Q: How does a nanobody grip a mostly helical surface where greasy side chains lie among lysines and arginines?

A: It has to cover the nonpolar groups while leaving the charged ones with partners or water. Here the surface belongs to 2-amino-4-hydroxy-6-hydroxymethyldihydropteridine diphosphokinase from Prevotella. All structures and outcomes are computed, with each change judged from a predicted interface rather than measured.

Q: The target sequence is: MDKGTRIIVSIGSNFNAKENITLAKRKLAFMLGNDTVFTKEMWTDPIGIESEKFINCICFSTTKHTLSQITKAFKQLEKRCERSKKNDLQNKITLDIDILMYGETKLHIDDWNRDYIKTLMNDYENNKELFIIDKTL

The starting nanobody is: QVKLQESGGGLVQPGGSLRLSCASSVPLSSIFEAGWYRQAPGKQRELVAGIVVEDIKRYADSVKGRFTISRDDAKNTVFLQMNSLTTEDTAVYYCNADVTVRGRSGEYWGQGTQVTVSS

A model of the two together, with the target as the first chain:
Amino acid sequence: MDKGTRIIVSIGSNFNAKENITLAKRKLAFMLGNDTVFTKEMWTDPIGIESEKFINCICFSTTKHTLSQITKAFKQLEKRCERSKKNDLQNKITLDIDILMYGETKLHIDDWNRDYIKTLMNDYENNKELFIIDKTL
Amino acid sequence: QVKLQESGGGLVQPGGSLRLSCASSVPLSSIFEAGWYRQAPGKQRELVAGIVVEDIKRYADSVKGRFTISRDDAKNTVFLQMNSLTTEDTAVYYCNADVTVRGRSGEYWGQGTQVTVSS
């Protein structure tokens, strides 16, 4: 009854990126379940803009909150990292948060085919299995 | 420019109730996260309750079921309802908020309000 809903979230930043990603991870862990896990951080070249490189990371967790609640909170977290139209026009993406999956529903379908998303997803599955084996022994 | 002002503290007997208020000088739509922290003499300041945006809430284990955090955007105020108080709840209570105004973000603290639970 209290299992929570699966959620997968991508976060990325190309401006003050280490600070903004660090803050985002802390706030996501606060908002989501105690089972929150983050992949490694991965630097990528920008897609569709000319800018500094992005740090990207994927968050796996559960939540008891609705998609609407989480979407509002994530938009406000972007603002907390000073995301703005002015910065976006200068190709300064302080924080970009996308919900990739909520429950059994995939979102941002085109993003699932991006190489860095696939890489981080695969790394999570491999590392999860290794950690599980170690902790049970 | 951003100011947080706590009120509602005081002396109360064990088992009693208090409601703390944190008035904000800026609209609550500018606040990503607000919270209540407390510090007892000789102890470190600890999180009591936090609220993200309108209704994503988190509580310290020691206050779950007894305390409720809320916010009222029309009153520009964040509240902490404290029920079933014990002497272990005695502390100075501080309001804290992560605020973004005109594209600049910062963390702000109130001055604190004393809560004393005593027979």

How are the trials arranged?

A: Each makes substitutions in the template, the best binder so far, and is compared with it. Numbering is sequential along each chain, not by an antibody scheme.

Q: What do S29N in CDR1 and V53H in CDR2 do?

A: Predicted affinity is about the same, so the template stays. Asn29 gains a backbone hydrogen bond to target Gln76, and His53 adds target Lys72 to valine's contacts with Ala73 and Gln76. Binder Glu54 loses its salt bridge to Lys72, perhaps offsetting those gains.

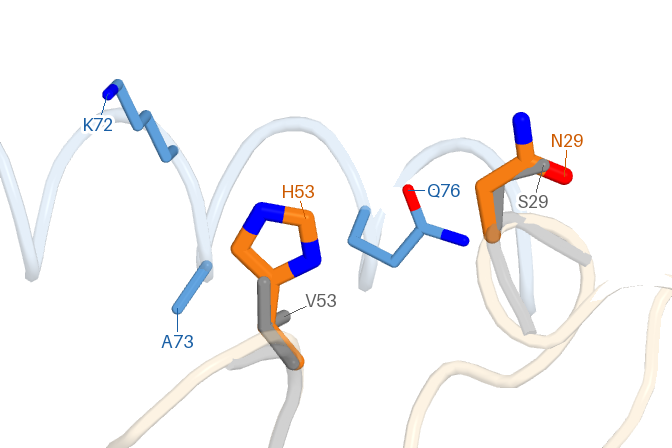
V53H and S29N near target Lys72, Ala73 and Gln76, with old side chains gray, new ones orange and target residues blue. The close-ups each come from a single predicted structure, whose polar contacts are dashed; the text goes by what most predictions agree on, which may be fewer bonds.

Q: What about D98V with R104F, both in CDR3?

A: Predicted affinity is much lower, and no reliable pose emerges. Binder Asp98 forms salt bridges with target Lys27 and Arg80, which valine cannot make, whereas Arg104 only grazes target Glu82. The lost acid is the likelier cause, though it is not tested alone.

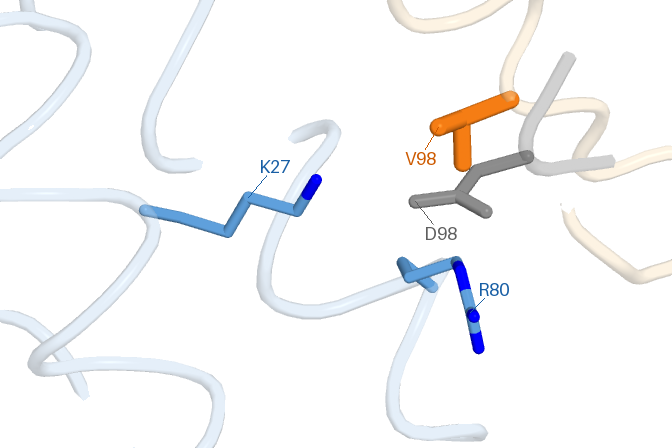
D98V beside target Lys27 and Arg80.

Q: And E33S in CDR1 with K57R in CDR2?

A: This pair raises predicted affinity and becomes the template. Position 33 trades a salt bridge with target Lys27 for packing against Phe30. Where Lys57 had no stable contact, Arg57 makes a backbone hydrogen bond to target His65. Binder Ile56 also reaches target Gln69 and Ile70. Either substitution could be responsible.

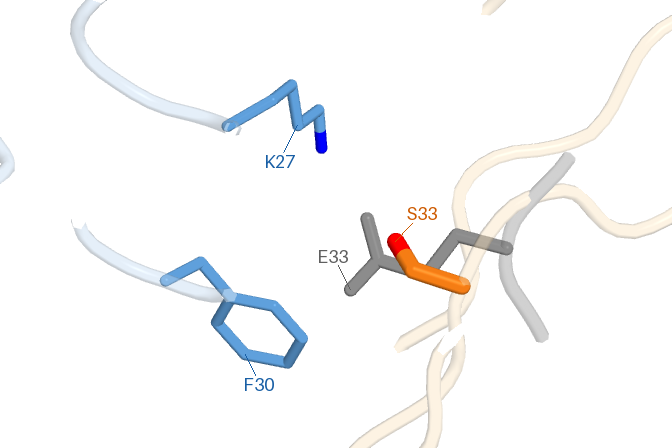
E33S beside target Lys27 and Phe30.

Q: How do A34T and I56D fare?

A: Predicted affinity falls sharply, and the pose shifts. Binder Ile56 lies against target Met31, His65, Gln69 and Ile70. Asp56 keeps only His65 of these, hydrogen bonding to it and forming a salt bridge with target Lys64. Those bonds probably cannot repay the lost nonpolar packing, though Thr34 also gives up alanine's faint contact with target Phe30.

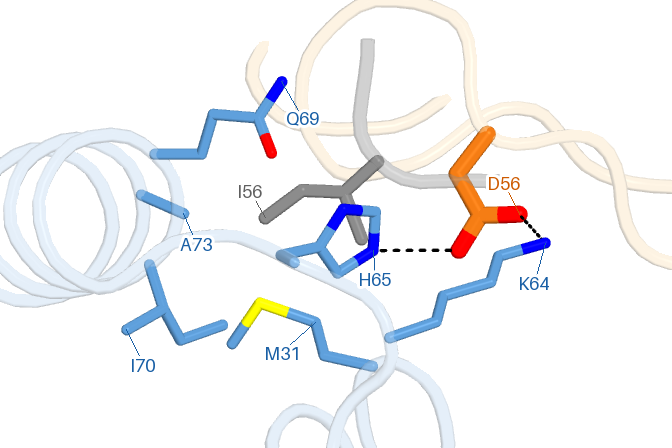
I56D among target Met31, Lys64, His65, Gln69 and Ile70.

Q: What happens with D55T and I56F in CDR2?

A: Predicted affinity is higher, and both are carried forward. Thr55 drops aspartate's hydrogen bond to target Gln69 but rests against it and His65. Phe56 keeps target Met31, His65 and Ile70 and exchanges Gln69 for Ala73; a flat ring plausibly fills this patch better. Binder Ser33 now hydrogen bonds to target Lys27 and touches Leu137. The credit belongs to the pair.

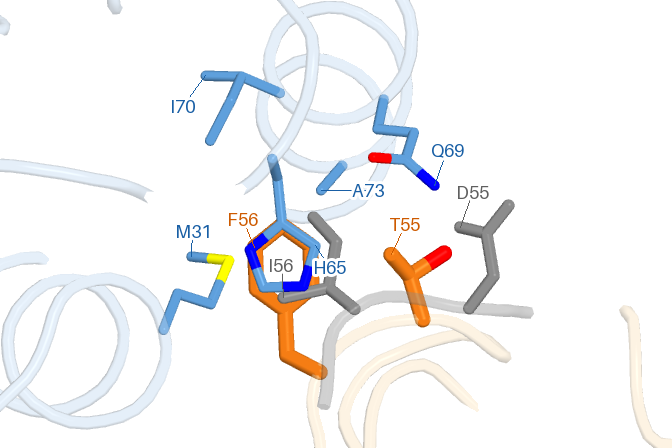
I56F and D55T against target Met31, His65, Gln69, Ile70 and Ala73.

Q: What follows from V52T with F56L?

A: A large drop in predicted affinity follows, with a shifted pose. Thr52 still meets target Phe30 and Met31, but brings a hydroxyl to nonpolar groups that valine matched. Leu56 loses target Ile70 and picks up Gln69. Either could weaken the hydrophobic fit.

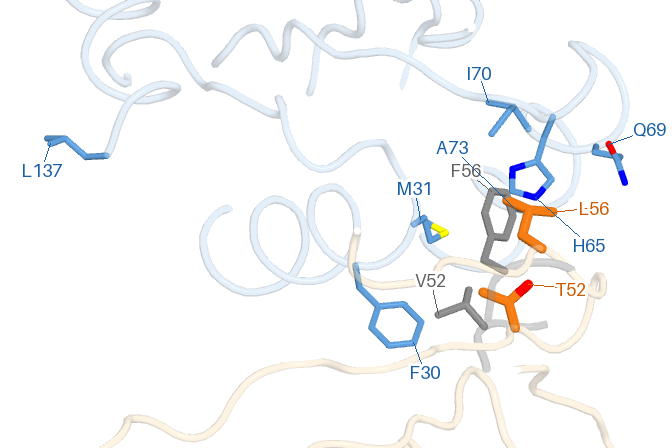
F56L and V52T near target Phe30, Met31, His65, Ile70 and Ala73.

Q: And F56L alone?

A: Predicted affinity is lower, though less severely, suggesting that V52T added its own cost. Leu56 touches the same target residues as phenylalanine, so its partners do not explain the decline. It may cover them less fully, and binder Thr55 also loses target His65.

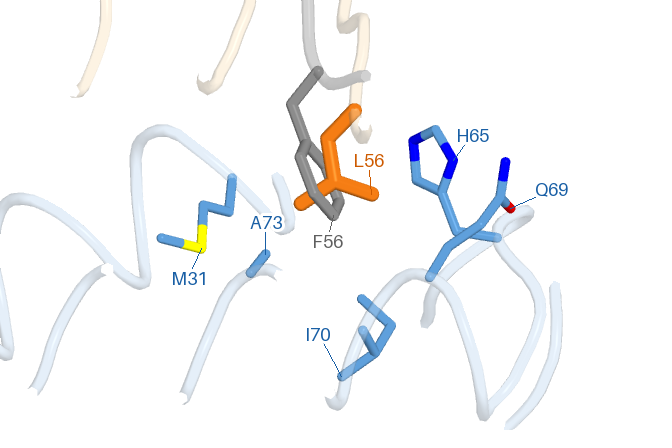
F56L against target Met31, His65, Ile70 and Ala73.

Q: What do T100W and S105R do in CDR3?

A: They lower predicted affinity. Trp100 lies against target Lys79 and Arg80, which threonine only brushed. Arg105 gains a salt bridge with target Glu82, but loses serine's hydrogen bonds involving Arg80 and Glu82 and puts positive charge near Arg80. That repulsion may outweigh the gains.

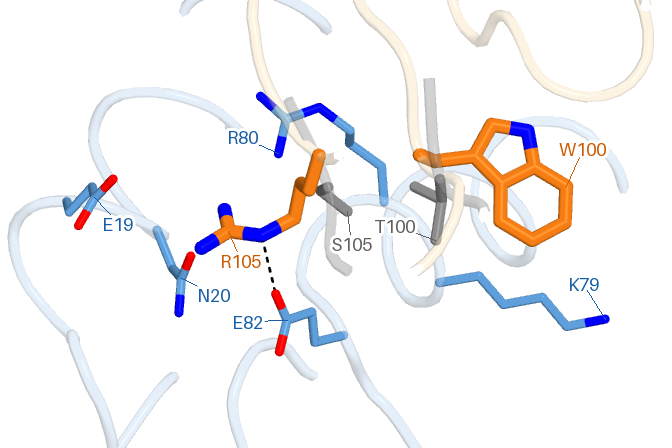
S105R and T100W near target Lys79, Arg80 and Glu82.

Q: How about S33E with R104S?

A: Predicted affinity goes down. Glu33 restores the salt bridge with target Lys27 but loses serine's contact with Leu137. Ser104 has no lasting partner, and binder Ser105 loses its hydrogen bonds to target Arg80 and Glu82. Together with the E33S trial, this hints that a small residue suits position 33, though neither isolates it.

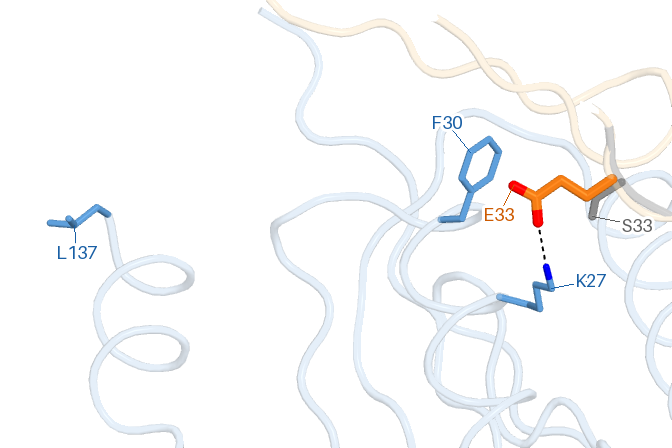
S33E near target Lys27, Phe30 and Leu137.

Q: What about F56M with G103D?

A: The result is lower predicted affinity. Met56 retains all the ring's target partners and adds Gln69, while Asp103 loses glycine's light touch on target Glu82. A flexible chain may pack less firmly than a ring, or the new acid may be unwelcome near Glu82.

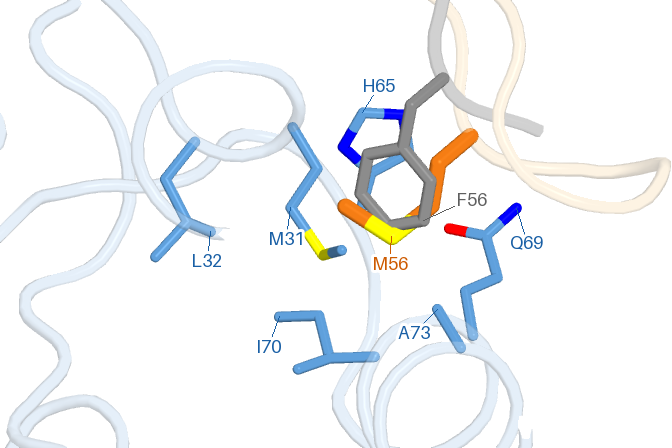
F56M among target Met31, His65, Gln69, Ile70 and Ala73.

Q: And F56W?

A: Predicted affinity is far lower. Trp56 keeps phenylalanine's partners, adds target Gln69, and hydrogen bonds to His65 and the Met31 backbone. Yet binder Thr55 loses both His65 and Gln69, so the larger ring may push its neighbor off the target. Extra contacts need not mean a better fit.

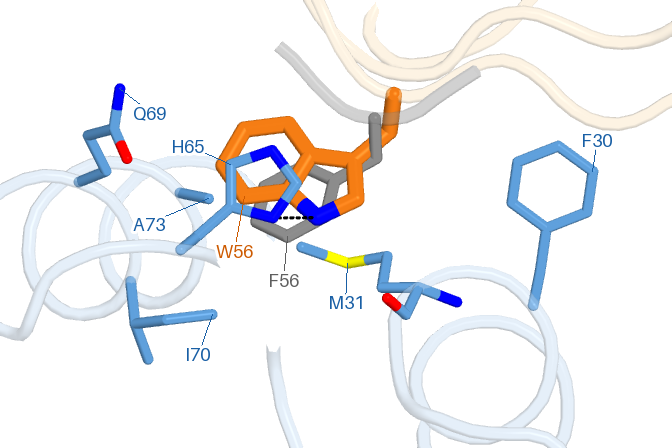
F56W among target Met31, His65, Gln69, Ile70 and Ala73.

Q: What does G50Y do in CDR2?

A: It lowers predicted affinity greatly. Gly50 only skims target Phe30 and Leu137. Tyr50 presses on Phe30, while binder Ser33 loses target Leu137 and Thr55 loses His65. There is probably too little room for a ring here.

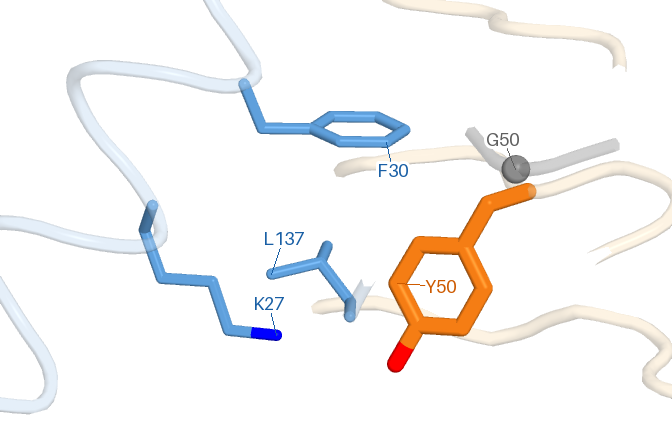
G50Y near target Phe30 and Leu137.

Q: And V52I, in the same loop?

A: Predicted affinity rises, making this the template. Ile52 keeps valine's contacts with target Phe30 and Met31 and extends to Lys27 and Leu137. Binder Phe56 now reaches Phe30 too, and Arg58 hydrogen bonds to the target backbone at Ala29 and Leu32. One extra carbon seems to fill spare nonpolar space.

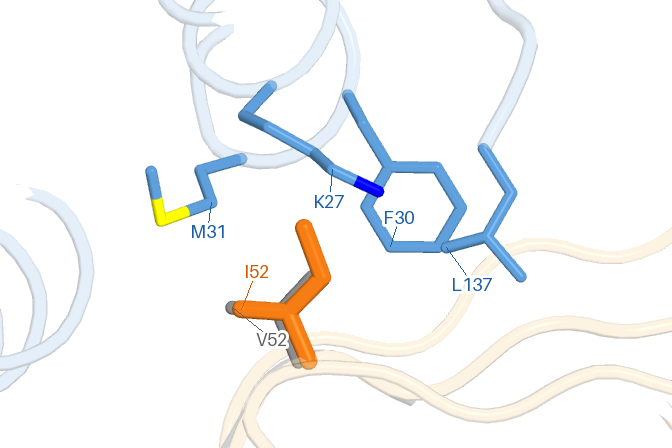
V52I among target Lys27, Phe30, Met31 and Leu137.

Q: What happens when F56I and R57K restore the starting residues?

A: Predicted affinity drops steeply. Ile56 holds only target Met31 and His65, losing Phe30, Ile70 and Ala73, and binder Thr55 loses its packing. Lys57 gives up just a marginal contact with target Phe30, so the missing ring is the likelier cause.

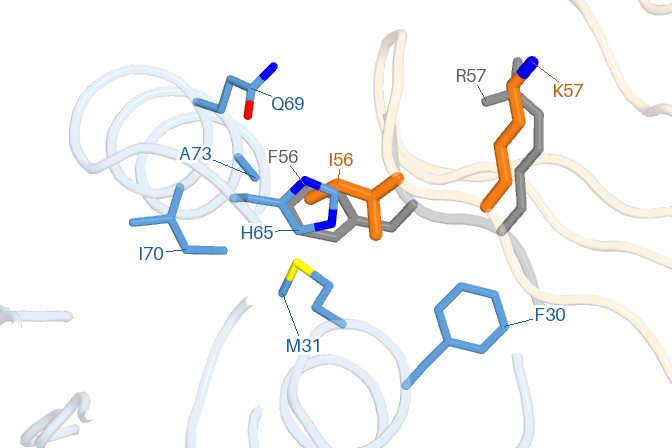
F56I and R57K near target Phe30, Met31, His65, Ile70 and Ala73.

Q: How do S33A and R104E fare?

A: Predicted affinity is essentially unchanged, and the template is kept. Ala33 retains target Leu137 without serine's hydrogen bond to Lys27, and Glu104 has no stable partner where arginine grazed target Glu82. Small size may matter more than the hydroxyl at position 33.

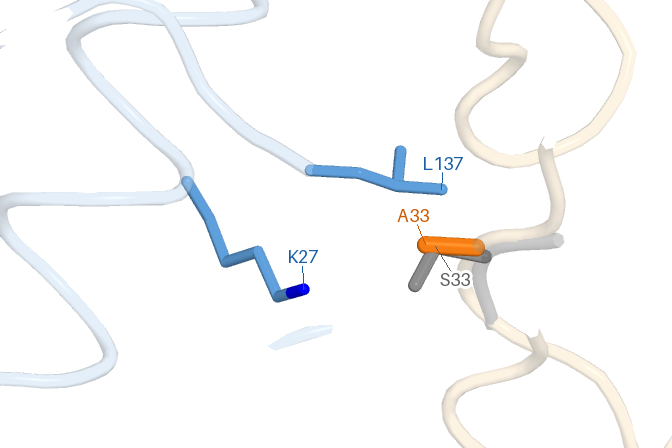
S33A beside target Lys27 and Leu137.

Q: What about A34L with I52Q?

A: Lower affinity is predicted. Leu34, like alanine, scarcely reaches target Leu137. Gln52 keeps only target Phe30, losing Lys27, Met31 and Leu137. As with threonine, a polar group seems ill suited to position 52, though Leu34 may contribute.

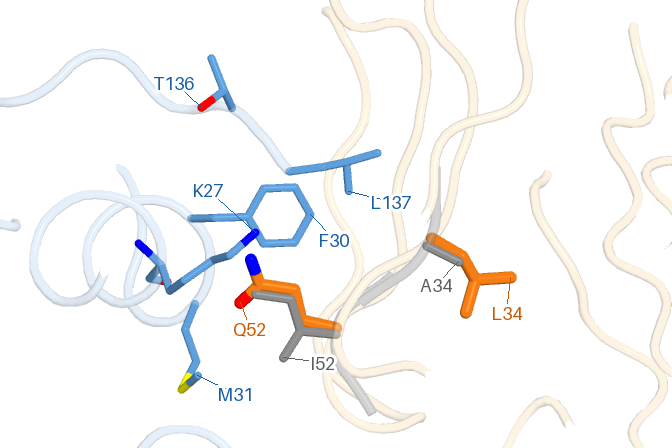
I52Q and A34L near target Lys27, Phe30, Met31 and Leu137.

Q: And F56Y with T100P?

A: Predicted affinity is much lower, with no dependable pose to interpret. Tyrosine adds a hydroxyl to a ring that sat among target Phe30, Met31, Ile70 and Ala73. Proline replaces a threonine that brushed target Lys79 and Arg80, and could distort CDR3. Either might be to blame.

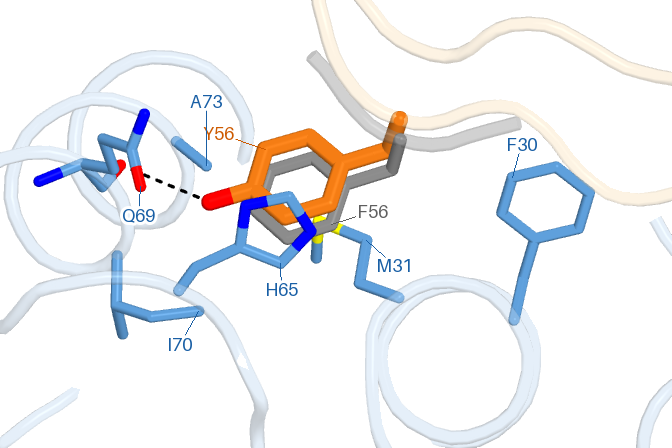
F56Y near target Phe30, Met31, His65, Ile70 and Ala73.

Q: Which design is best overall?

A: The one carrying E33S, V52I, D55T, I56F and K57R. Its predicted affinity is far higher than the starting design's, and its interface is modelled with confidence.

Its sequence is: QVKLQESGGGLVQPGGSLRLSCASSVPLSSIFSAGWYRQAPGKQRELVAGIIVETFRRYADSVKGRFTISRDDAKNTVFLQMNSLTTEDTAVYYCNADVTVRGRSGEYWGQGTQVTVSS

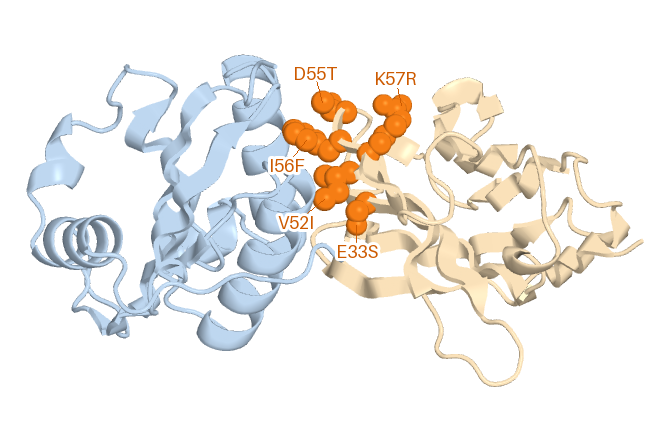
The final complex, with the target pale blue, the binder pale orange and side chains that differ from the start as orange spheres.

Q: So what does this target want from a binder?

A: The predictions favor closely sized hydrophobic residues in CDR2: Ile52 against target Phe30, Met31 and Leu137, and Phe56 across Phe30, Met31, His65, Ile70 and Ala73, with Thr55 alongside. Around them, binder Phe32 covers target Leu77, Arg58 hydrogen bonds to the target backbone, Asp98 pairs with target Lys27 and Arg80, and Ser105 bonds to Arg80 and Glu82. Position 33 appears to prefer a small side chain.

They disfavor a bulky ring at binder position 50, and leucine or tryptophan at 56. Less certainly, since these changes came in pairs, they argue against polar residues at 52 or 56, removing the acid at 98, and placing positive charge at 105 beside target Arg80.